# Mutating a minibinder against a halobacterial Amphi-Trp protein

The only tyrosine in the target, an Amphi-Trp domain-containing protein from Halobacteria, sits on a helix beside positively charged arginines. The binding site also takes in a second helix, nearby loops, and strands bearing leucine and threonine. The binder is a helical protein of 86 residues. Every structure and binding effect described here is computed, and none is measured.

Target sequence: MTTRIERSFRGISERLVVRYLTNLGGERIAKDTVEGEDWTATFSSETVAIGPSLTLTEVTIVFEEEGESEGKDEGESGETNSDTDDSLESLVDKFAQKAMRAGG

Starting binder: SLLEELISLLRKVPDPGASVLISMIQNAYNAPKPDEVEDMLEFIQKGLNTFAKNMKDKDDKEIVKKAIKVFEKFSKVLIKAKKKHQ

Computed backbone of the complex, before any changes:
Amino acid sequence: MTTRIERSFRGISERLVVRYLTNLGGERIAKDTVEGEDWTATFSSETVAIGPSLTLTEVTIVFEEEGESEGKDEGESGETNSDTDDSLESLVDKFAQKAMRAGG
Amino acid sequence: SLLEELISLLRKVPDPGASVLISMIQNAYNAPKPDEVEDMLEFIQKGLNTFAKNMKDKDDKEIVKKAIKVFEKFSKVLIKAKKKHQ
């Protein structure tokens, strides 16, 4: 039941981030935002130090689930409400698989 | 090979940044698409330049500068190889 996931990747460009998110069904809707059918990914870059001599750009991506139905309504019996296993976690895992290959 | 030479040079540098750069280079070598590889190599180049610039030890700095020259050659060869197999 995860509605927001944050991940960071080093050594991958924002262009690659957008490319991978687009391949997963997203569309760039702003300079820092890609939006899919039921998710939004917002990204930003920072310089990070790795040891005394290396600095790299790190991209941080916040994935958010686009859902507005109130999952606390319990009047219905039968099935669980909000059990989509193609959850945000599945999207993030697919993205990370590509991004780790690119940057590590 | 150029990849082996590059890794060997960077392994001589005791700075933790060297192992991160090695990992990034290996990832670029294994990347499947030419345009992905180009973006990855650009990032690695910037990282290598910063690494050399900030290196305090003169001997280590010279090793990284040599690695940069090998990396430039590696990049050209790798891009050509990836375009042939797209």

Each design mutates the reference, meaning the best binder so far, and is compared with it.

Design 1. The binder's third helix receives p.Asp39Glu, p.Phe51Glu and p.Asn54Ile. Asp39 forms a salt bridge with target Arg15 and touches Leu16, Phe51 rests against target Ser53 and Leu54, and Asn54 hydrogen-bonds to the Ser53 backbone. Predicted binding is sharply reduced, and the starting binder remains the reference. No reliable complex emerges. Putting a charge beside Leu54 or removing the hydrogen-bonding amide could be costly, but the effects cannot be separated.

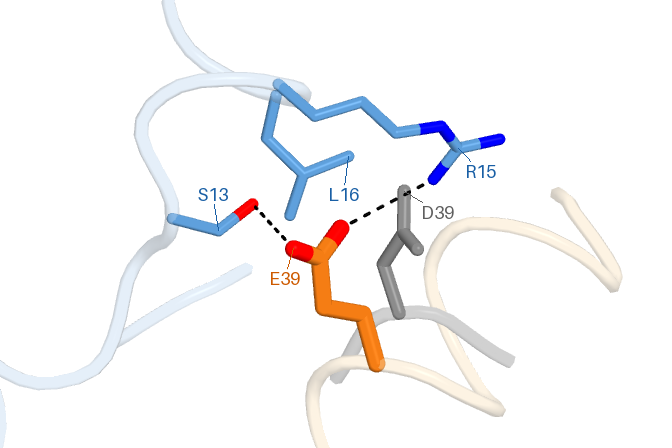
The p.Asp39Glu site with target Ser13, Arg15 and Leu16, showing the old side chain in gray, the new in orange and target residues in blue. Only one of the repeated predictions is pictured each time, with dashes for its possible hydrogen bonds; a bond that most other predictions lack is treated as absent in the text.

Design 2. In the binder's second helix, p.Met24Leu replaces a methionine lying against target Leu56. This is a better predicted binder and becomes the reference. Leu24 touches target Gly11 and Gly103, while binder Asn27 shifts its hydrogen bonding from the backbone of Gly103 to that of Arg101 and Ala102. The shorter, branched side chain may fit better against glycines, which leave the target backbone exposed.

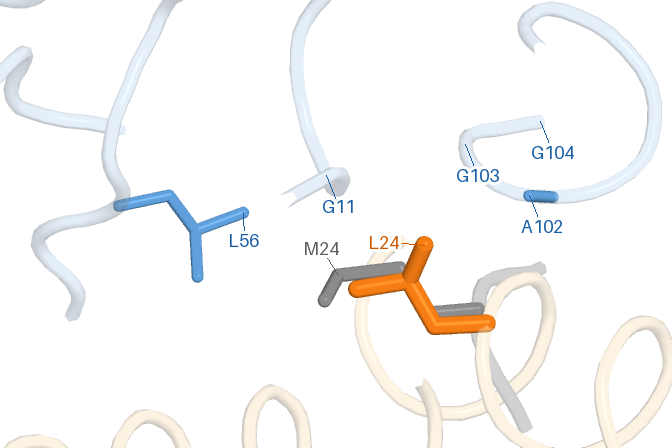
The p.Met24Leu site with target Gly11, Leu56, Ala102 and Gly103.

Design 3. Here p.Asp15Thr accompanies p.Glu42Phe. Binder Asp15, in a loop, touches target Pro52 and hydrogen-bonds to Ser53, while Glu42 in the third helix pairs with target Arg15. The design underperforms badly in silico and is dropped. Its placement on the target is uncertain. Both mutations remove a carboxylate from a polar partner, so either could be responsible.

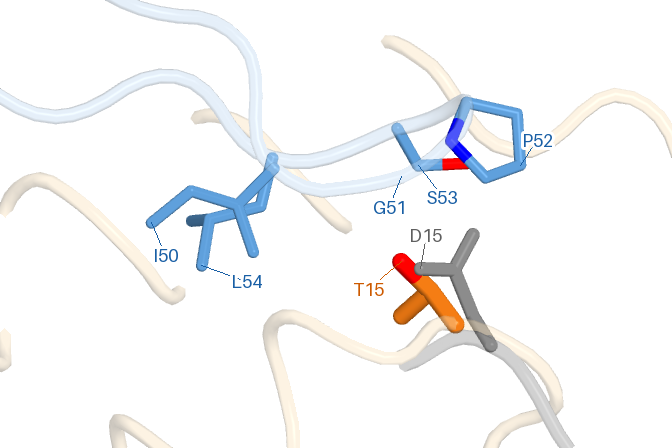
The p.Asp15Thr variant laid onto the earlier design's pose, with target Pro52, Ser53 and Leu54.

Design 4. The mutations are p.Leu21Ile in the second helix and p.Thr50Ile in the third. Leu21 contacts target Leu54, and Thr50 only grazes target Ser53 through Thr55. Predicted binding is essentially unchanged, so the reference stays. Ile21 still meets Leu54, although binder Val20 no longer does, and Ile50 remains peripheral. Exchanging similar aliphatic side chains at position 21 seems tolerable.

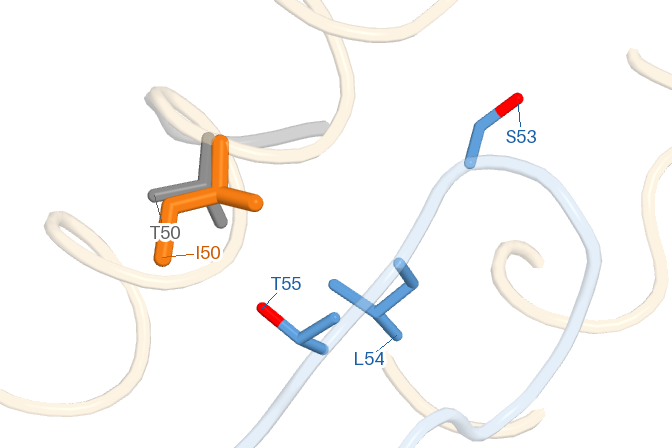
The p.Thr50Ile site with target Ser53, Leu54 and Thr55.

Design 5. A single mutation, p.Glu42Asp, shortens the binder side chain paired with target Arg15. It is predicted to be neutral and is not kept. Asp42 makes no lasting target contact, and binder Leu24 loses touch with Gly11. This salt bridge appears dispensable, perhaps because binder Asp39 can also engage Arg15.

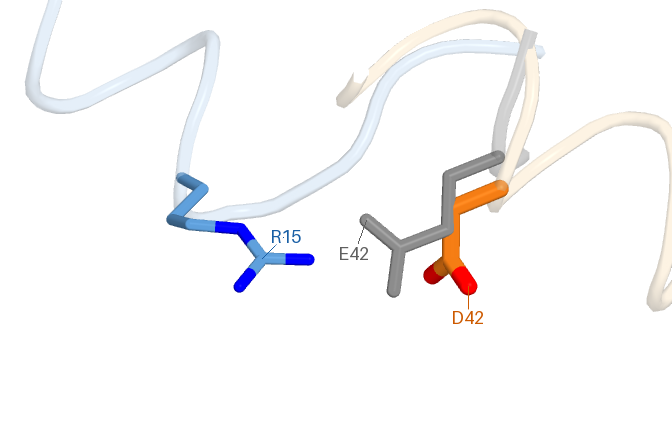
The p.Glu42Asp site with target Arg15.

Design 6. At the start of the second helix, p.Pro16Ile replaces a proline resting on target Gly51 and Pro52. The design performs about as well as the reference in silico and is set aside. Ile16 reaches target Ile50 instead, while binder Asp15 loses its hydrogen bond to the Ser53 backbone. The new hydrophobic contact may simply offset the losses.

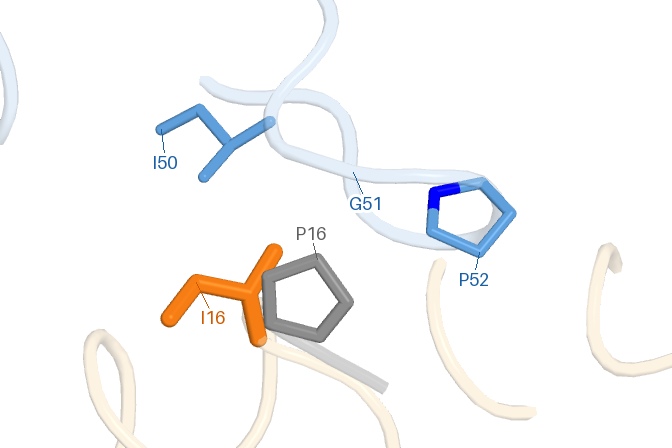
The p.Pro16Ile site with target Ile50, Gly51 and Pro52.

Design 7. With p.Phe51Leu, the binder's aromatic ring against target Ser53 and Leu54 gives way to a smaller hydrophobic group. The mutation is predicted to be strongly deleterious and is rejected. No dependable binding arrangement is found. Hydrophobicity alone seems insufficient here, and the broad, flat ring is probably needed to cover this surface. That could also account for design 1.

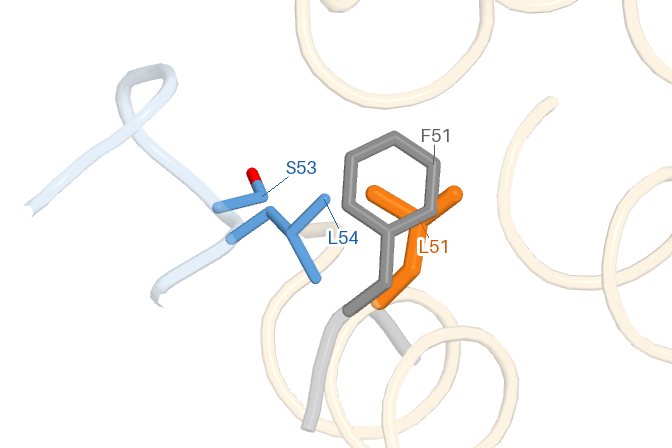
The p.Phe51Leu site with target Ser53 and Leu54.

Design 8. The third helix takes p.Phe43Glu and p.Gly47Ala. Phe43 spans target Gly11, Ile12, Ser13, Leu56 and Thr57, whereas Gly47 scarcely reaches Leu54 and Leu56. Predicted binding is improved, and both mutations enter the reference. Glu43 still touches Ile12 and Ser13 and adds a hydrogen bond to Thr57. Ala47 makes only light contact, and binder Leu24 gains contact with Leu56, though a few contacts elsewhere lapse. Glutamate may suit the hydroxyl-bearing patch, and alanine may steady the helix, but neither is tested alone.

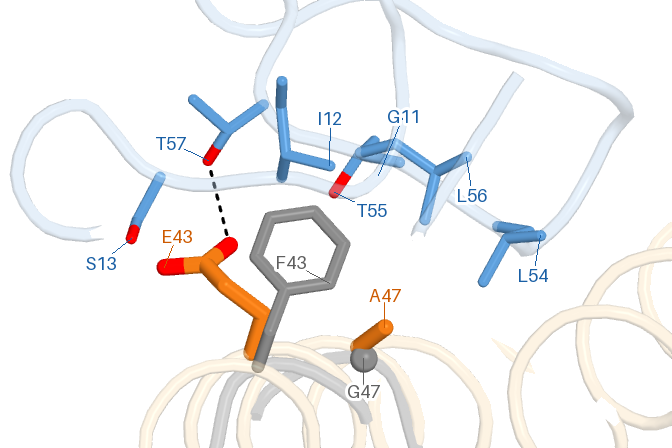
The p.Phe43Glu and p.Gly47Ala sites with target Ile12, Ser13 and Leu54 through Thr57.

Design 9. Next come p.Asp15Thr and p.Ala47Asn. Binder Asp15 engages target Pro52 and Ser53, and Ala47 brushes Leu54 through Leu56. The result is a much poorer predicted binder, leaving the reference in place. Thr15 has no stable target contact, binder Pro16 leaves Pro52, and Asn47 presses against Leu56 while binder Leu24 loses it. A weakened hold on the target loop, a polar amide crowding a leucine, or both could explain this.

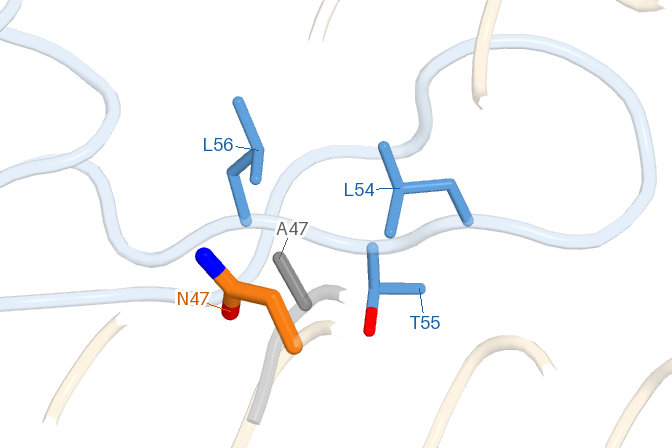
The p.Ala47Asn site with target Leu54, Thr55 and Leu56.

Design 10. Near the start of the third helix, p.Glu36Arg reverses the charge of a residue hydrogen-bonded to target Tyr20. Predicted binding falls steeply, and the mutation is discarded. Arg36 touches Tyr20 and Lys98 without that hydrogen bond, and binder Asn27 loses its hold on Arg101 and Ala102. A positive side chain is probably unwelcome among target Arg19, Lys98 and Arg101.

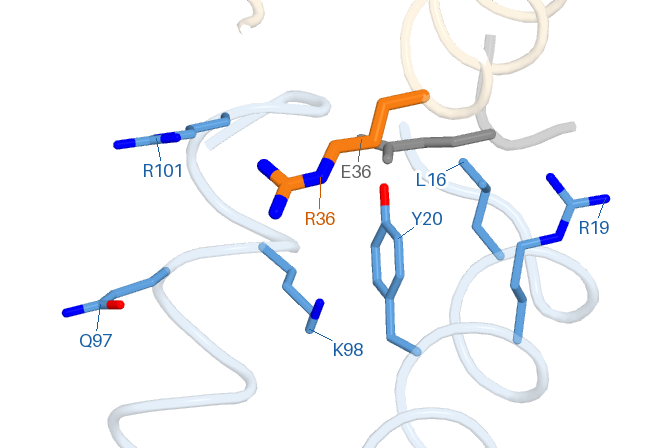
The p.Glu36Arg site with target Arg19, Tyr20, Lys98 and Arg101.

Design 11. This design combines p.Glu4Met in the first helix, p.Thr50Ser in the third and p.Asp57Asn in a loop. Of the original residues, only Thr50 steadily contacts the target, at Thr55. The set is predicted to be neutral and is not carried forward. Ser50 hydrogen-bonds to Thr55, binder Met55 regains contact with Ser53, and the other mutated positions stay off the interface. Added contacts need not bring a predicted gain.

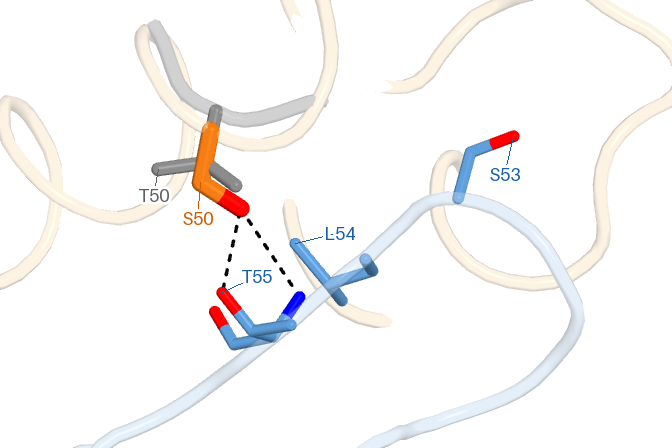
The p.Thr50Ser site with target Ser53, Leu54 and Thr55.

Design 12. Binder aspartates are replaced through p.Asp15Leu and p.Asp39Gln. Asp15 hydrogen-bonds to target Ser53, while Asp39 touches Leu16 and forms salt bridges with Arg15 and Arg19. This design falls far below the reference in silico and is abandoned. The complex cannot be modelled with confidence. Leucine's side chain cannot hydrogen-bond and glutamine lacks a charge, so either mutation may remove an anchor.

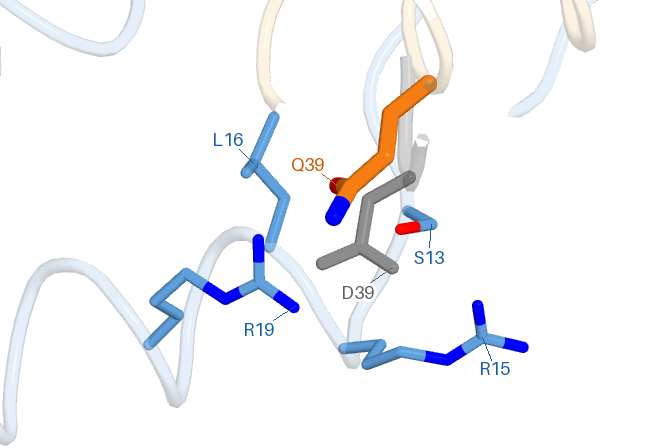
The p.Asp39Gln site with target Arg15, Leu16 and Arg19.

Design 13. Now p.Thr50Ser joins p.Lys33Asp in a loop and p.Asp59Lys in the fourth helix. Thr50 rests on target Thr55, while Lys33 and Asp59 have no persistent target partner. The design outperforms the reference in silico and replaces it. Ser50 again hydrogen-bonds to Thr55, and binder Met40 and Met55 pick up Leu16 and Ser53, respectively. Binder Leu24 loses Leu56, and Asp35 loses its salt bridge to Arg19. Asp33 and Lys59 make no steady contact. Because Ser50 also appears in neutral design 11, longer-range charge effects may contribute, but the contacts do not settle the cause.

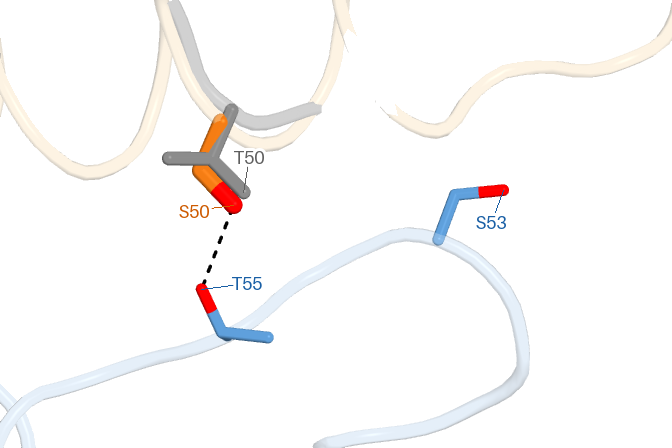
The p.Thr50Ser site with target Ser53 and Thr55.

Design 14. Larger side chains arrive with p.Gly17Met in the second helix and p.Glu42Trp in the third. Gly17 lies just within reach of target Ile50 and Leu54, and Glu42 pairs with Arg15. Together they are predicted to be highly deleterious, and neither is kept. Met17 contacts Ile50 and Leu54, but Trp42 finds no steady partner. Despite gains elsewhere, binder Asp15 and Pro16 lose Pro52, and Asp39 loses Arg19. Since design 5 tolerates losing the Glu42 salt bridge, added bulk, perhaps methionine displacing the target loop, is a likelier cause.

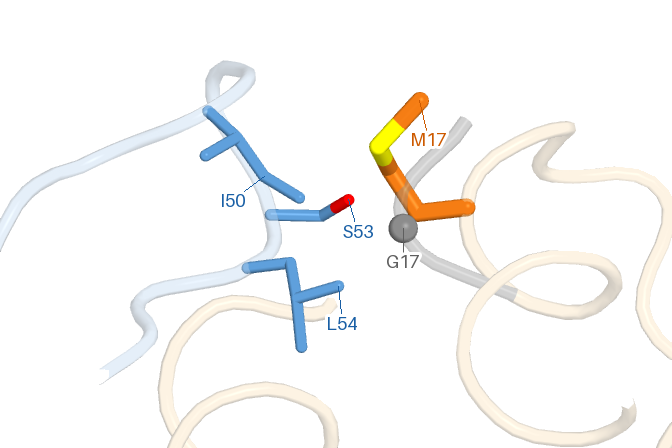
The p.Gly17Met site with target Ile50, Ser53 and Leu54.

Design 15. In the fourth helix, p.Lys66Arg and p.Lys83Arg replace lysines with no regular target contact. Predicted binding is effectively unchanged, and the reference stands. The arginines also stay off the interface and preserve the charge, which probably explains the lack of effect.

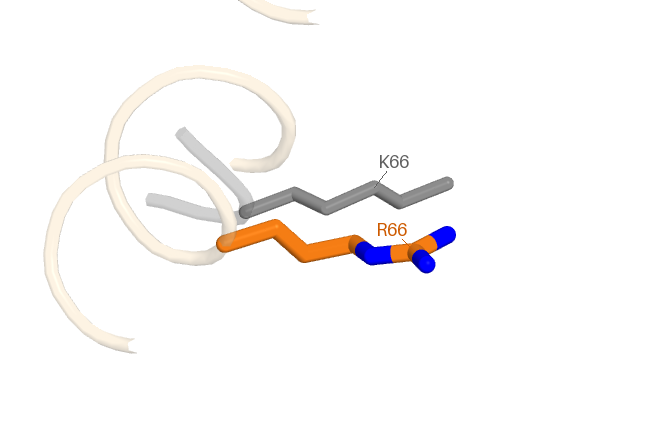
The p.Lys66Arg site, with no target residue close enough to be drawn.

Design 16. The mutations p.Glu36Lys and p.Glu42Asp alter the binder's partners for target Tyr20 and Arg15, respectively. This is a far poorer predicted binder and is not adopted. Lys36 lies against Leu16, Arg19 and Tyr20 without the hydrogen bond, Asp42 disengages, and binder Asn27 again loses its bond to the Arg101 backbone. As p.Glu42Asp alone is neutral on an earlier reference, the positive charge at position 36 is the likely cause, echoing design 10.

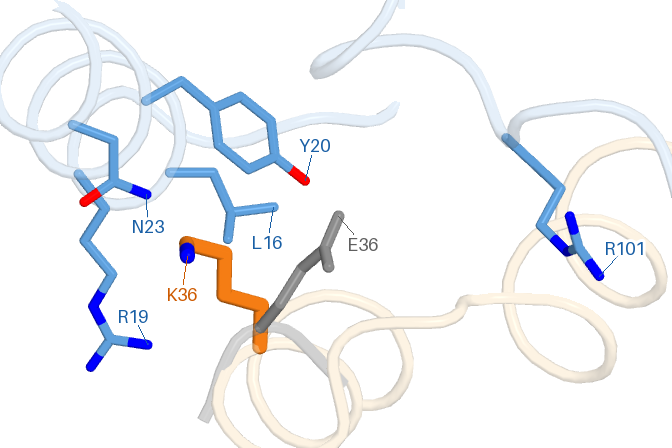
The p.Glu36Lys site with target Leu16, Arg19, Tyr20 and Arg101.

The best overall is design 13, a far better predicted binder than the starting sequence, with a confidently modelled interface. It carries p.Met24Leu, p.Lys33Asp, p.Phe43Glu, p.Gly47Ala, p.Thr50Ser and p.Asp59Lys.

Final binder: SLLEELISLLRKVPDPGASVLISLIQNAYNAPDPDEVEDMLEEIQKALNSFAKNMKDKKDKEIVKKAIKVFEKFSKVLIKAKKKHQ

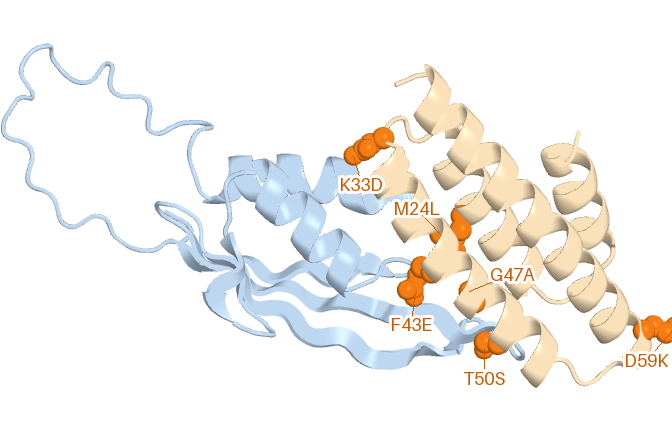
The whole final complex, with the target in pale blue, the binder in pale orange and side chains that differ from the start as orange spheres.

The predictions favor a binder that meets the target's basic helix with acidic side chains: Glu36 at Tyr20, and Asp39 at Arg15 and Arg19. At the target loop and strand around Ser53 and Leu54, they favor aromatic Phe51, supported by aliphatic residues at 20 and 21 and hydrogen bonds from Asp15 and Asn54. The evidence for Asp15, Asp39 and Asn54 comes only from combined mutations. Leucine is preferred to methionine at 24, against target Gly11 and Gly103, with binder Asn27 holding the nearby target backbone. Glu43 facing target Thr57 is favored together with a small Ala47.

Binder positions 16, 21, 42 and 50 tolerate some substitution. The clearest things to avoid, by these predictions, are a positive charge at 36 and loss of the ring at 51. Added bulk at 17, 42 or 47 also calls for caution, though each is tested only alongside another mutation.